An antibody Fv against a ribbon-helix-helix protein

The target was a ribbon-helix-helix domain-containing protein from Alphaproteobacteria, possibly just one domain of it.

Target sequence: MATARNKARNKRSLTIARHRTSVSLEQPFWDALTEIARDQGKSIAELVGEIDQERTERGDGTSLSAALRLYVLARMKDARKQQTS

Starting Fv: VH: DVQLQESGPSLVKPSQTLSLTCSVTGDSISSGYWSWIRKFPGNRLEYMGYVSKSGRAYYNPSLKSRISITRDTSKNQYYLDLNSVTTEDTATYYCANEAGEYWGQGTLVTVSA VL: DIVLTQSPATLSVTPGNSVSLSCRASQSVNSDLHWYQQKSHESPRLLIKFASTLESGIPSRFSGSGSGTDFTLSINSVETEDFGMYFCQQINEQPRTFGGGTKLEIK

The site centred on the target's Gly41–Ser43 loop and the helices on either side, with Arg38 before the loop and the acidic Glu46, Glu50 and Glu57 after it. Binder residues are always marked heavy or light here, all others belong to the target, and numbering is sequential along each chain. Every structure and outcome came from computation, and none from an assay. Each round was built on and compared with the template, the best design up to then.

Round 1 combined heavy K53R, R56F and A99I, and with these the binder was expected to bind less tightly. Heavy Arg56 had formed a salt bridge with Glu57 and a hydrogen bond to Gln53, neither open to phenylalanine, while the other positions had only grazed the target. The variant could not be placed reliably, so the cause remained uncertain. The starting design stayed the template.

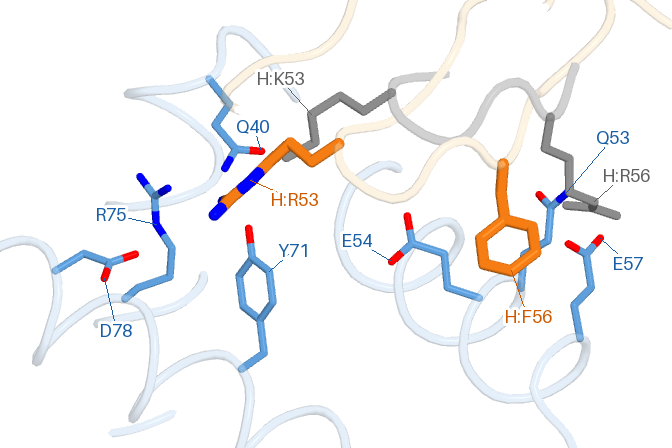
Heavy R56F and K53R (old side chains gray, new orange), with target residues including Gln40, Gln53 and Glu57 in blue. Throughout, dashed lines are the polar contacts of just the one model drawn; the description keeps to bonds found in a majority of the models.

Round 2 made the lone substitution light F50Y, which presumably left the binder far superior to the template. In CDR-L2, light Phe50 had rested against Arg38, Gly41 and Lys42. Tyrosine kept the Arg38 packing and hydrogen-bonded to the Lys42 backbone, suggesting that its hydroxyl anchored the ring to the loop. Heavy Tyr33 also switched its hydrogen bond from Glu50 to Gln40. This became the template.

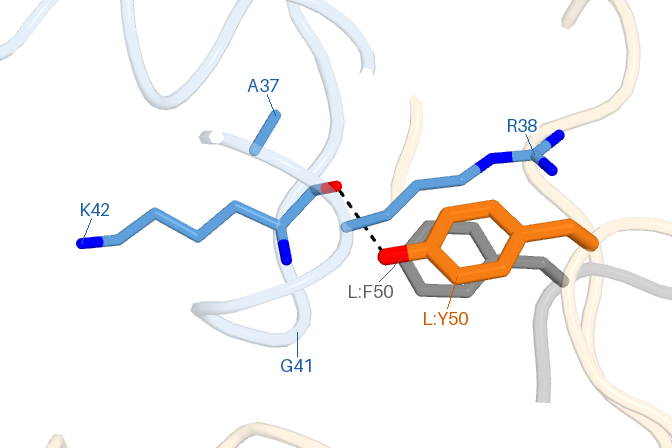
Light F50Y with target Ala37, Arg38, Gly41 and Lys42.

Round 3 introduced light I91N, N92S and Q94Y, whose predicted effect was to weaken binding greatly. In CDR-L3, light Ile91 and light Asn92 had made backbone hydrogen bonds to Ser43, the isoleucine also packing on Lys42 and Ser43, and light Gln94 had hydrogen-bonded to Glu46. No dependable pose emerged, perhaps because so much of this grip changed at once. The template stood.

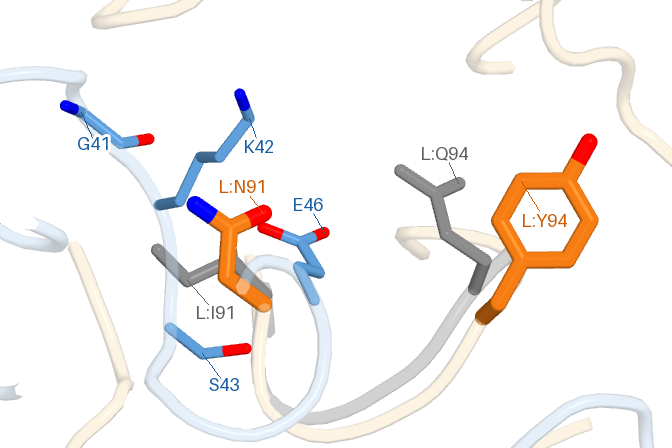
Light I91N and Q94Y, laid onto the earlier pose, with target Lys42, Ser43 and Glu46.

Round 4 tested light D32Q, E93T and Q94K, a variant predicted to bind much less tightly. Light Asp32 had packed against Ser43, while light Glu93 and light Gln94 had hydrogen-bonded to Thr15 and Glu46, respectively. Lysine might have suited that acidic neighbour, but the placement was too uncertain to tell. None was kept.

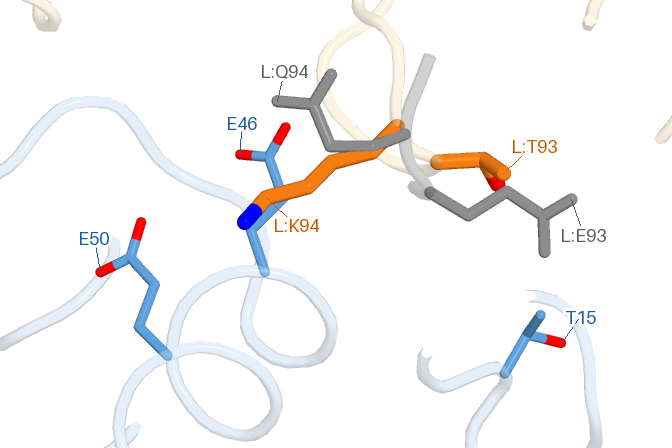
Light Q94K and E93T with target Thr15, Glu46 and Glu50.

In round 5, with heavy Y50P and light Y50H and I91L, the modelled interaction was greatly weakened. Proline could not replace the hydrogen bond from heavy Tyr50 to Glu50, and the light substitutions altered side chains holding the target loop. Without a trustworthy pose, these were only possible causes. The template was unchanged.

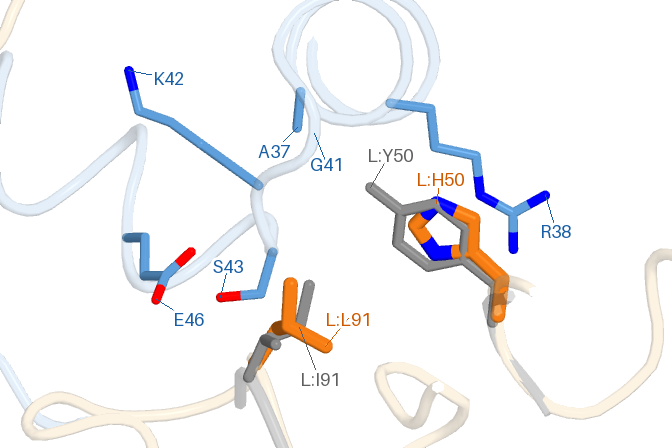
Light Y50H and I91L, laid onto the earlier pose, with target Arg38, Lys42 and Ser43.

After heavy Y50R and light D32S and Q94N in round 6, the predicted interface was much less stable. Heavy Arg50 turned the hydrogen bond with Glu50 into a salt bridge, but the shorter light Ser32 and light Asn94 scarcely reached Ser43 and Glu46. Those losses may have outweighed the new charge pair. The variant was dropped.

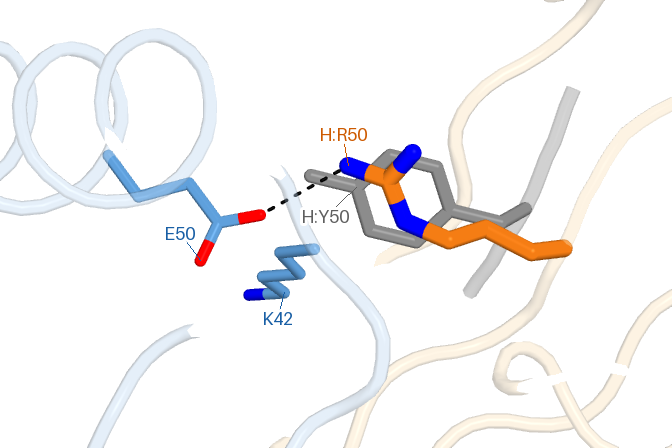
Heavy Y50R with target Lys42 and Glu50.

With light D32L alone in round 7, the binder was expected to bind far less tightly. Light Asp32 in CDR-L1 had simply packed on Ser43, and the leucine variant had no reliable pose. Aspartate's size or charge may have mattered, though that modest contact did not explain so large a loss. The aspartate stayed.

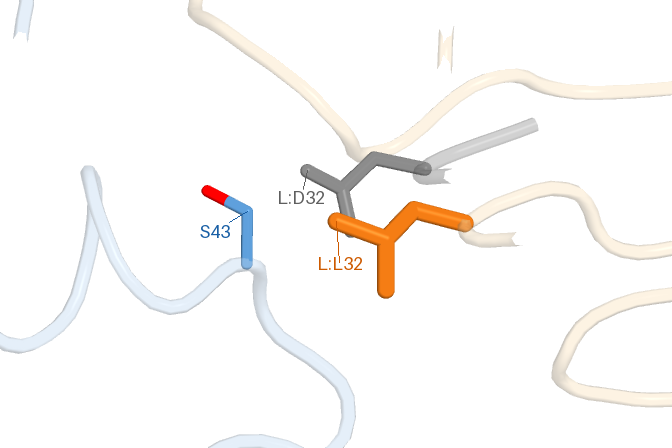
Light D32L with target Ser43.

Round 8 brought heavy Y50W and E98D with light Y50F, presumably making the binder far inferior to the template. Heavy Trp50 lost the Glu50 hydrogen bond. Heavy Glu98 had sat near the like-charged Glu46, whereas heavy Asp98 merely brushed Gly41 and Lys42. Light Phe50 gave up the bond to the Lys42 backbone, undoing round 2, which probably contributed. Nothing was carried forward.

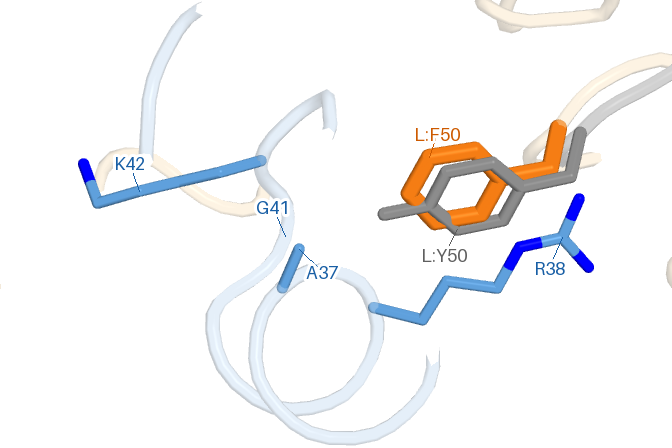
Light Y50F with target Arg38, Gly41 and Lys42.

Round 9 combined heavy Y33E and A99H with light I91Y, and the computed effect was a sharp weakening of binding. Heavy Glu33 traded the tyrosine's contacts with Gln40 and Lys42 for a salt bridge to Lys42, but lay close to Glu50. Heavy His99 gained backbone partners at Gln40 and Gly41, and light Tyr91 kept the isoleucine's contacts. However, light Tyr50 lost its bond to the Lys42 backbone, which, along with the repulsion, may have cost more than was gained. The template held.

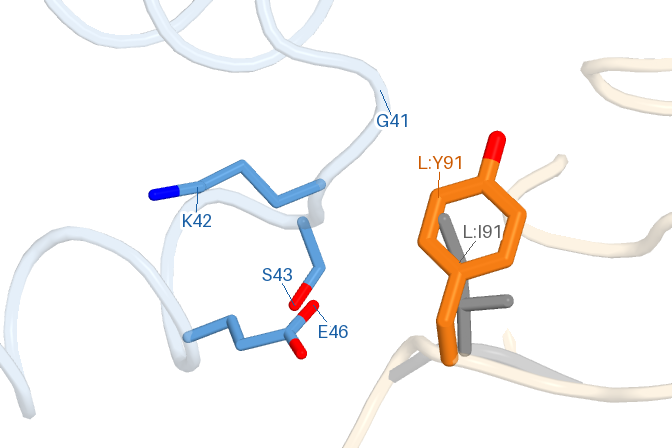
Light I91Y with target Gly41, Lys42, Ser43 and Glu46.

The round 10 variant, heavy R56A with light Y50L and N92M, was predicted to bind much less tightly. It removed the charge that paired with Glu57 and the tyrosine that held Arg38 and Lys42, and altered a residue whose backbone bonded to Ser43. Its position on the target was unresolved, and it was set aside.

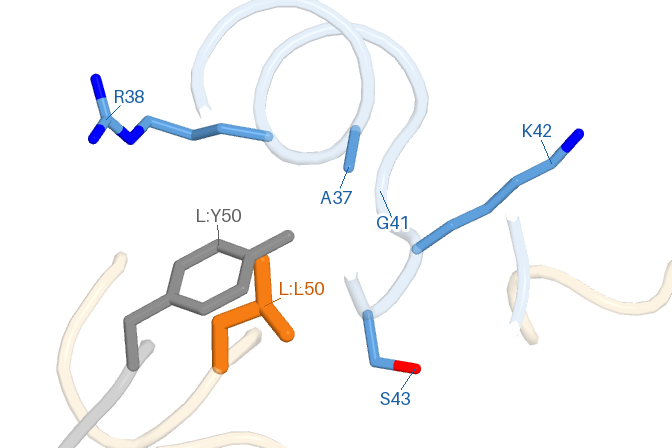
Light Y50L with target Arg38, Gly41, Lys42 and Ser43.

In round 11, with heavy A99K and light S31D and Q94R, the modelled interaction was strengthened. Heavy Ala99 in CDR-H3 had hardly met Gly41, but the longer lysine hydrogen-bonded to the Asp39 backbone and packed on Gln40. Light Arg94 exchanged the glutamine's Glu46 contacts for a salt bridge with Glu50, and light Asp31, previously out of contact, just reached Arg38. Added reach and complementary charge probably helped, though no substitution was isolated. This became the template.

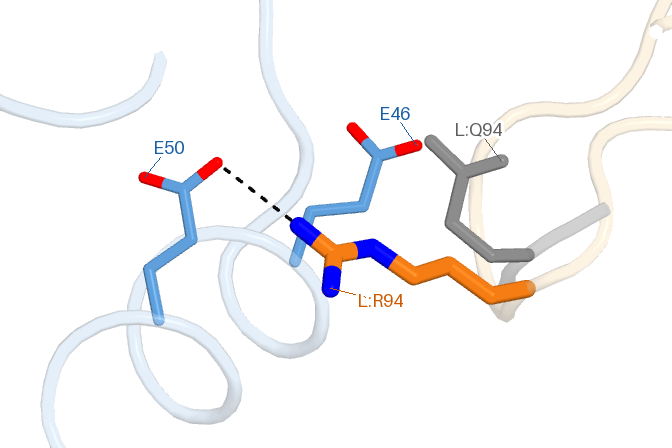
Light Q94R with target Glu46 and Glu50.

After heavy Y33I, Y50R and E98Y in round 12, the predicted interface was more stable. Heavy Tyr98 replaced an acid near Glu46 with a ring that packed on Lys42 and Glu46 and hydrogen-bonded to the latter, plausibly turning repulsion into attraction. Heavy Ile33 surrendered the tyrosine's hydrogen bond to Glu50 and made only faint contact. Heavy Arg50 formed a salt bridge with Glu50, as in round 6, but this time light Asp32 was intact and light Arg94 bridged to both Glu46 and Glu50. The set was carried forward.

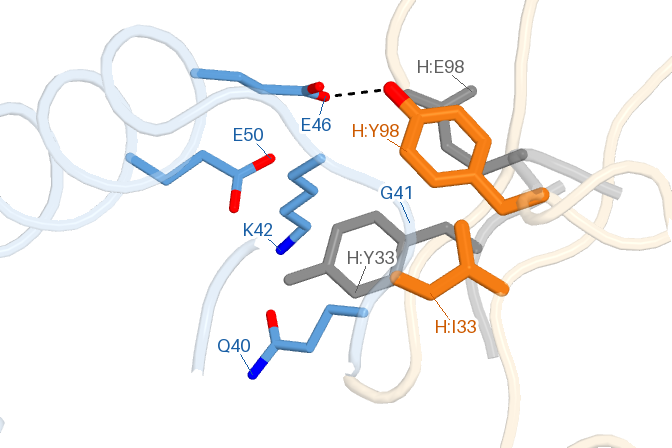
Heavy E98Y and Y33I with target Gln40, Lys42, Glu46 and Glu50.

With heavy R56L and light D32R and R94H in round 13, the binder was expected to bind far less tightly. It adopted a different pose without those positions' salt bridges to Glu46, Glu50 and Glu57. Heavy Leu56 lay against Arg18, light His94 hydrogen-bonded to Lys42 and Glu54, and light Arg32 sat near the like-charged Arg58. Poorer charge matching was a likely cause. The template was retained.

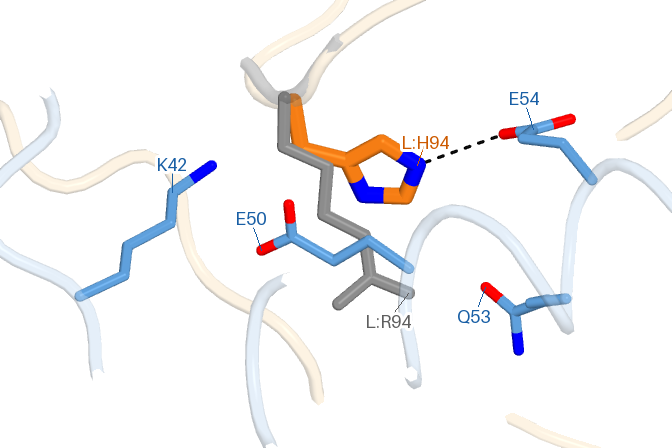
Light R94H, with the old binder laid onto the new pose, beside target Lys42, Glu50 and Glu54.

Round 14 made light Y50F, I91S and R94Q, presumably leaving the binder far inferior. Light Phe50 still packed on Arg38 but lacked the Lys42 backbone bond. Light Ser91 kept its backbone bond to Ser43 but lost the Lys42 packing, and light Gln94 touched Glu46 without any salt bridge. Extra heavy-chain packing on Glu50 and Gln53 apparently did not compensate. The variant was discarded.

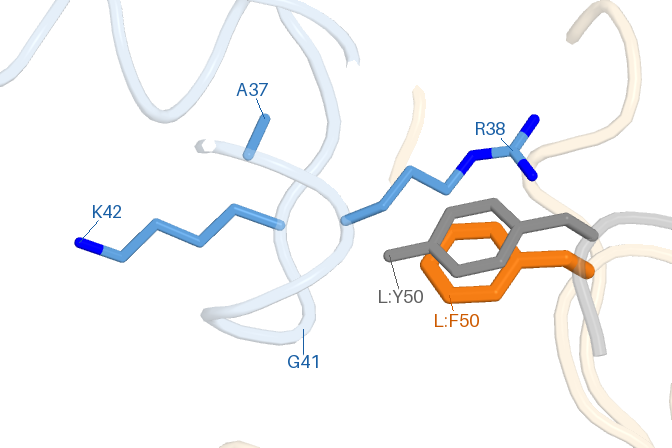
Light Y50F with target Ala37, Arg38, Gly41 and Lys42.

Round 15 tried heavy Y98G with light D32G and R94S, whose predicted effect was to weaken binding. Heavy Gly98 lost the ring's hold on Lys42 and Glu46, and both light positions fell out of steady contact. Heavy Arg50 gained a salt bridge with Glu46, perhaps softening the loss, although it also neared Lys42. The template stayed.

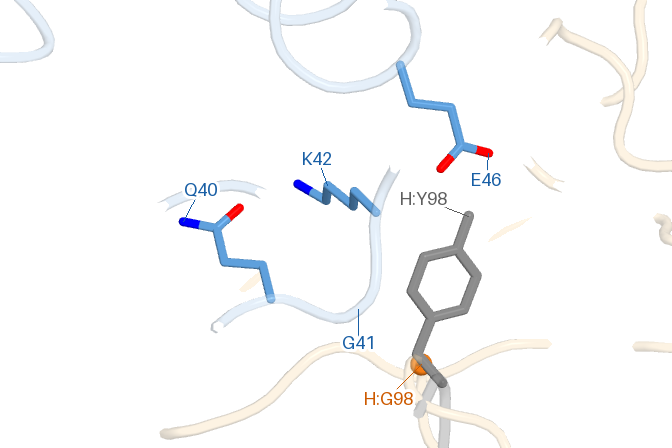
Heavy Y98G with target Gly41, Lys42 and Glu46.

The best design was therefore that of round 12, carrying heavy Y33I, Y50R, E98Y and A99K and light S31D, F50Y and Q94R. It was predicted to bind far better than the start, with a confidently modelled interface.

Final Fv: VH: DVQLQESGPSLVKPSQTLSLTCSVTGDSISSGIWSWIRKFPGNRLEYMGRVSKSGRAYYNPSLKSRISITRDTSKNQYYLDLNSVTTEDTATYYCANYKGEYWGQGTLVTVSA VL: DIVLTQSPATLSVTPGNSVSLSCRASQSVNDDLHWYQQKSHESPRLLIKYASTLESGIPSRFSGSGSGTDFTLSINSVETEDFGMYFCQQINERPRTFGGGTKLEIK

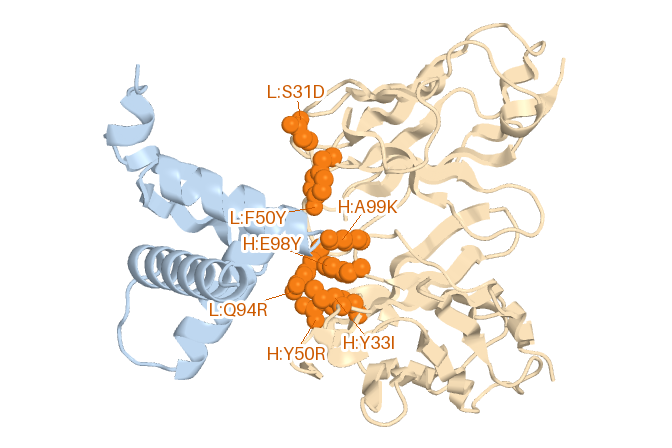
The whole final complex, target pale blue and binder pale orange, with side chains that differ from the start as orange spheres.

Overall, the predictions favored a close hold on the target loop and positive charge facing the acidic helix. The loop was best served by tyrosine at light 50, the only substitution shown to help alone, with light Asp32, Ile91 and Asn92 retained around Lys42 and Ser43. Arginines at heavy 50, heavy 56, light 94 and the unvaried light 96 met Glu46, Glu50 and Glu57. Tyrosine at heavy 98 and lysine at heavy 99 added contacts with Glu46 and with Asp39 and Gln40, though both were only tested in combination. The predictions argued against losing the light Tyr50 hydroxyl or putting leucine at light 32 and, less directly, against placing acids beside Glu46 or Glu50 or shortening the side chains that reached them.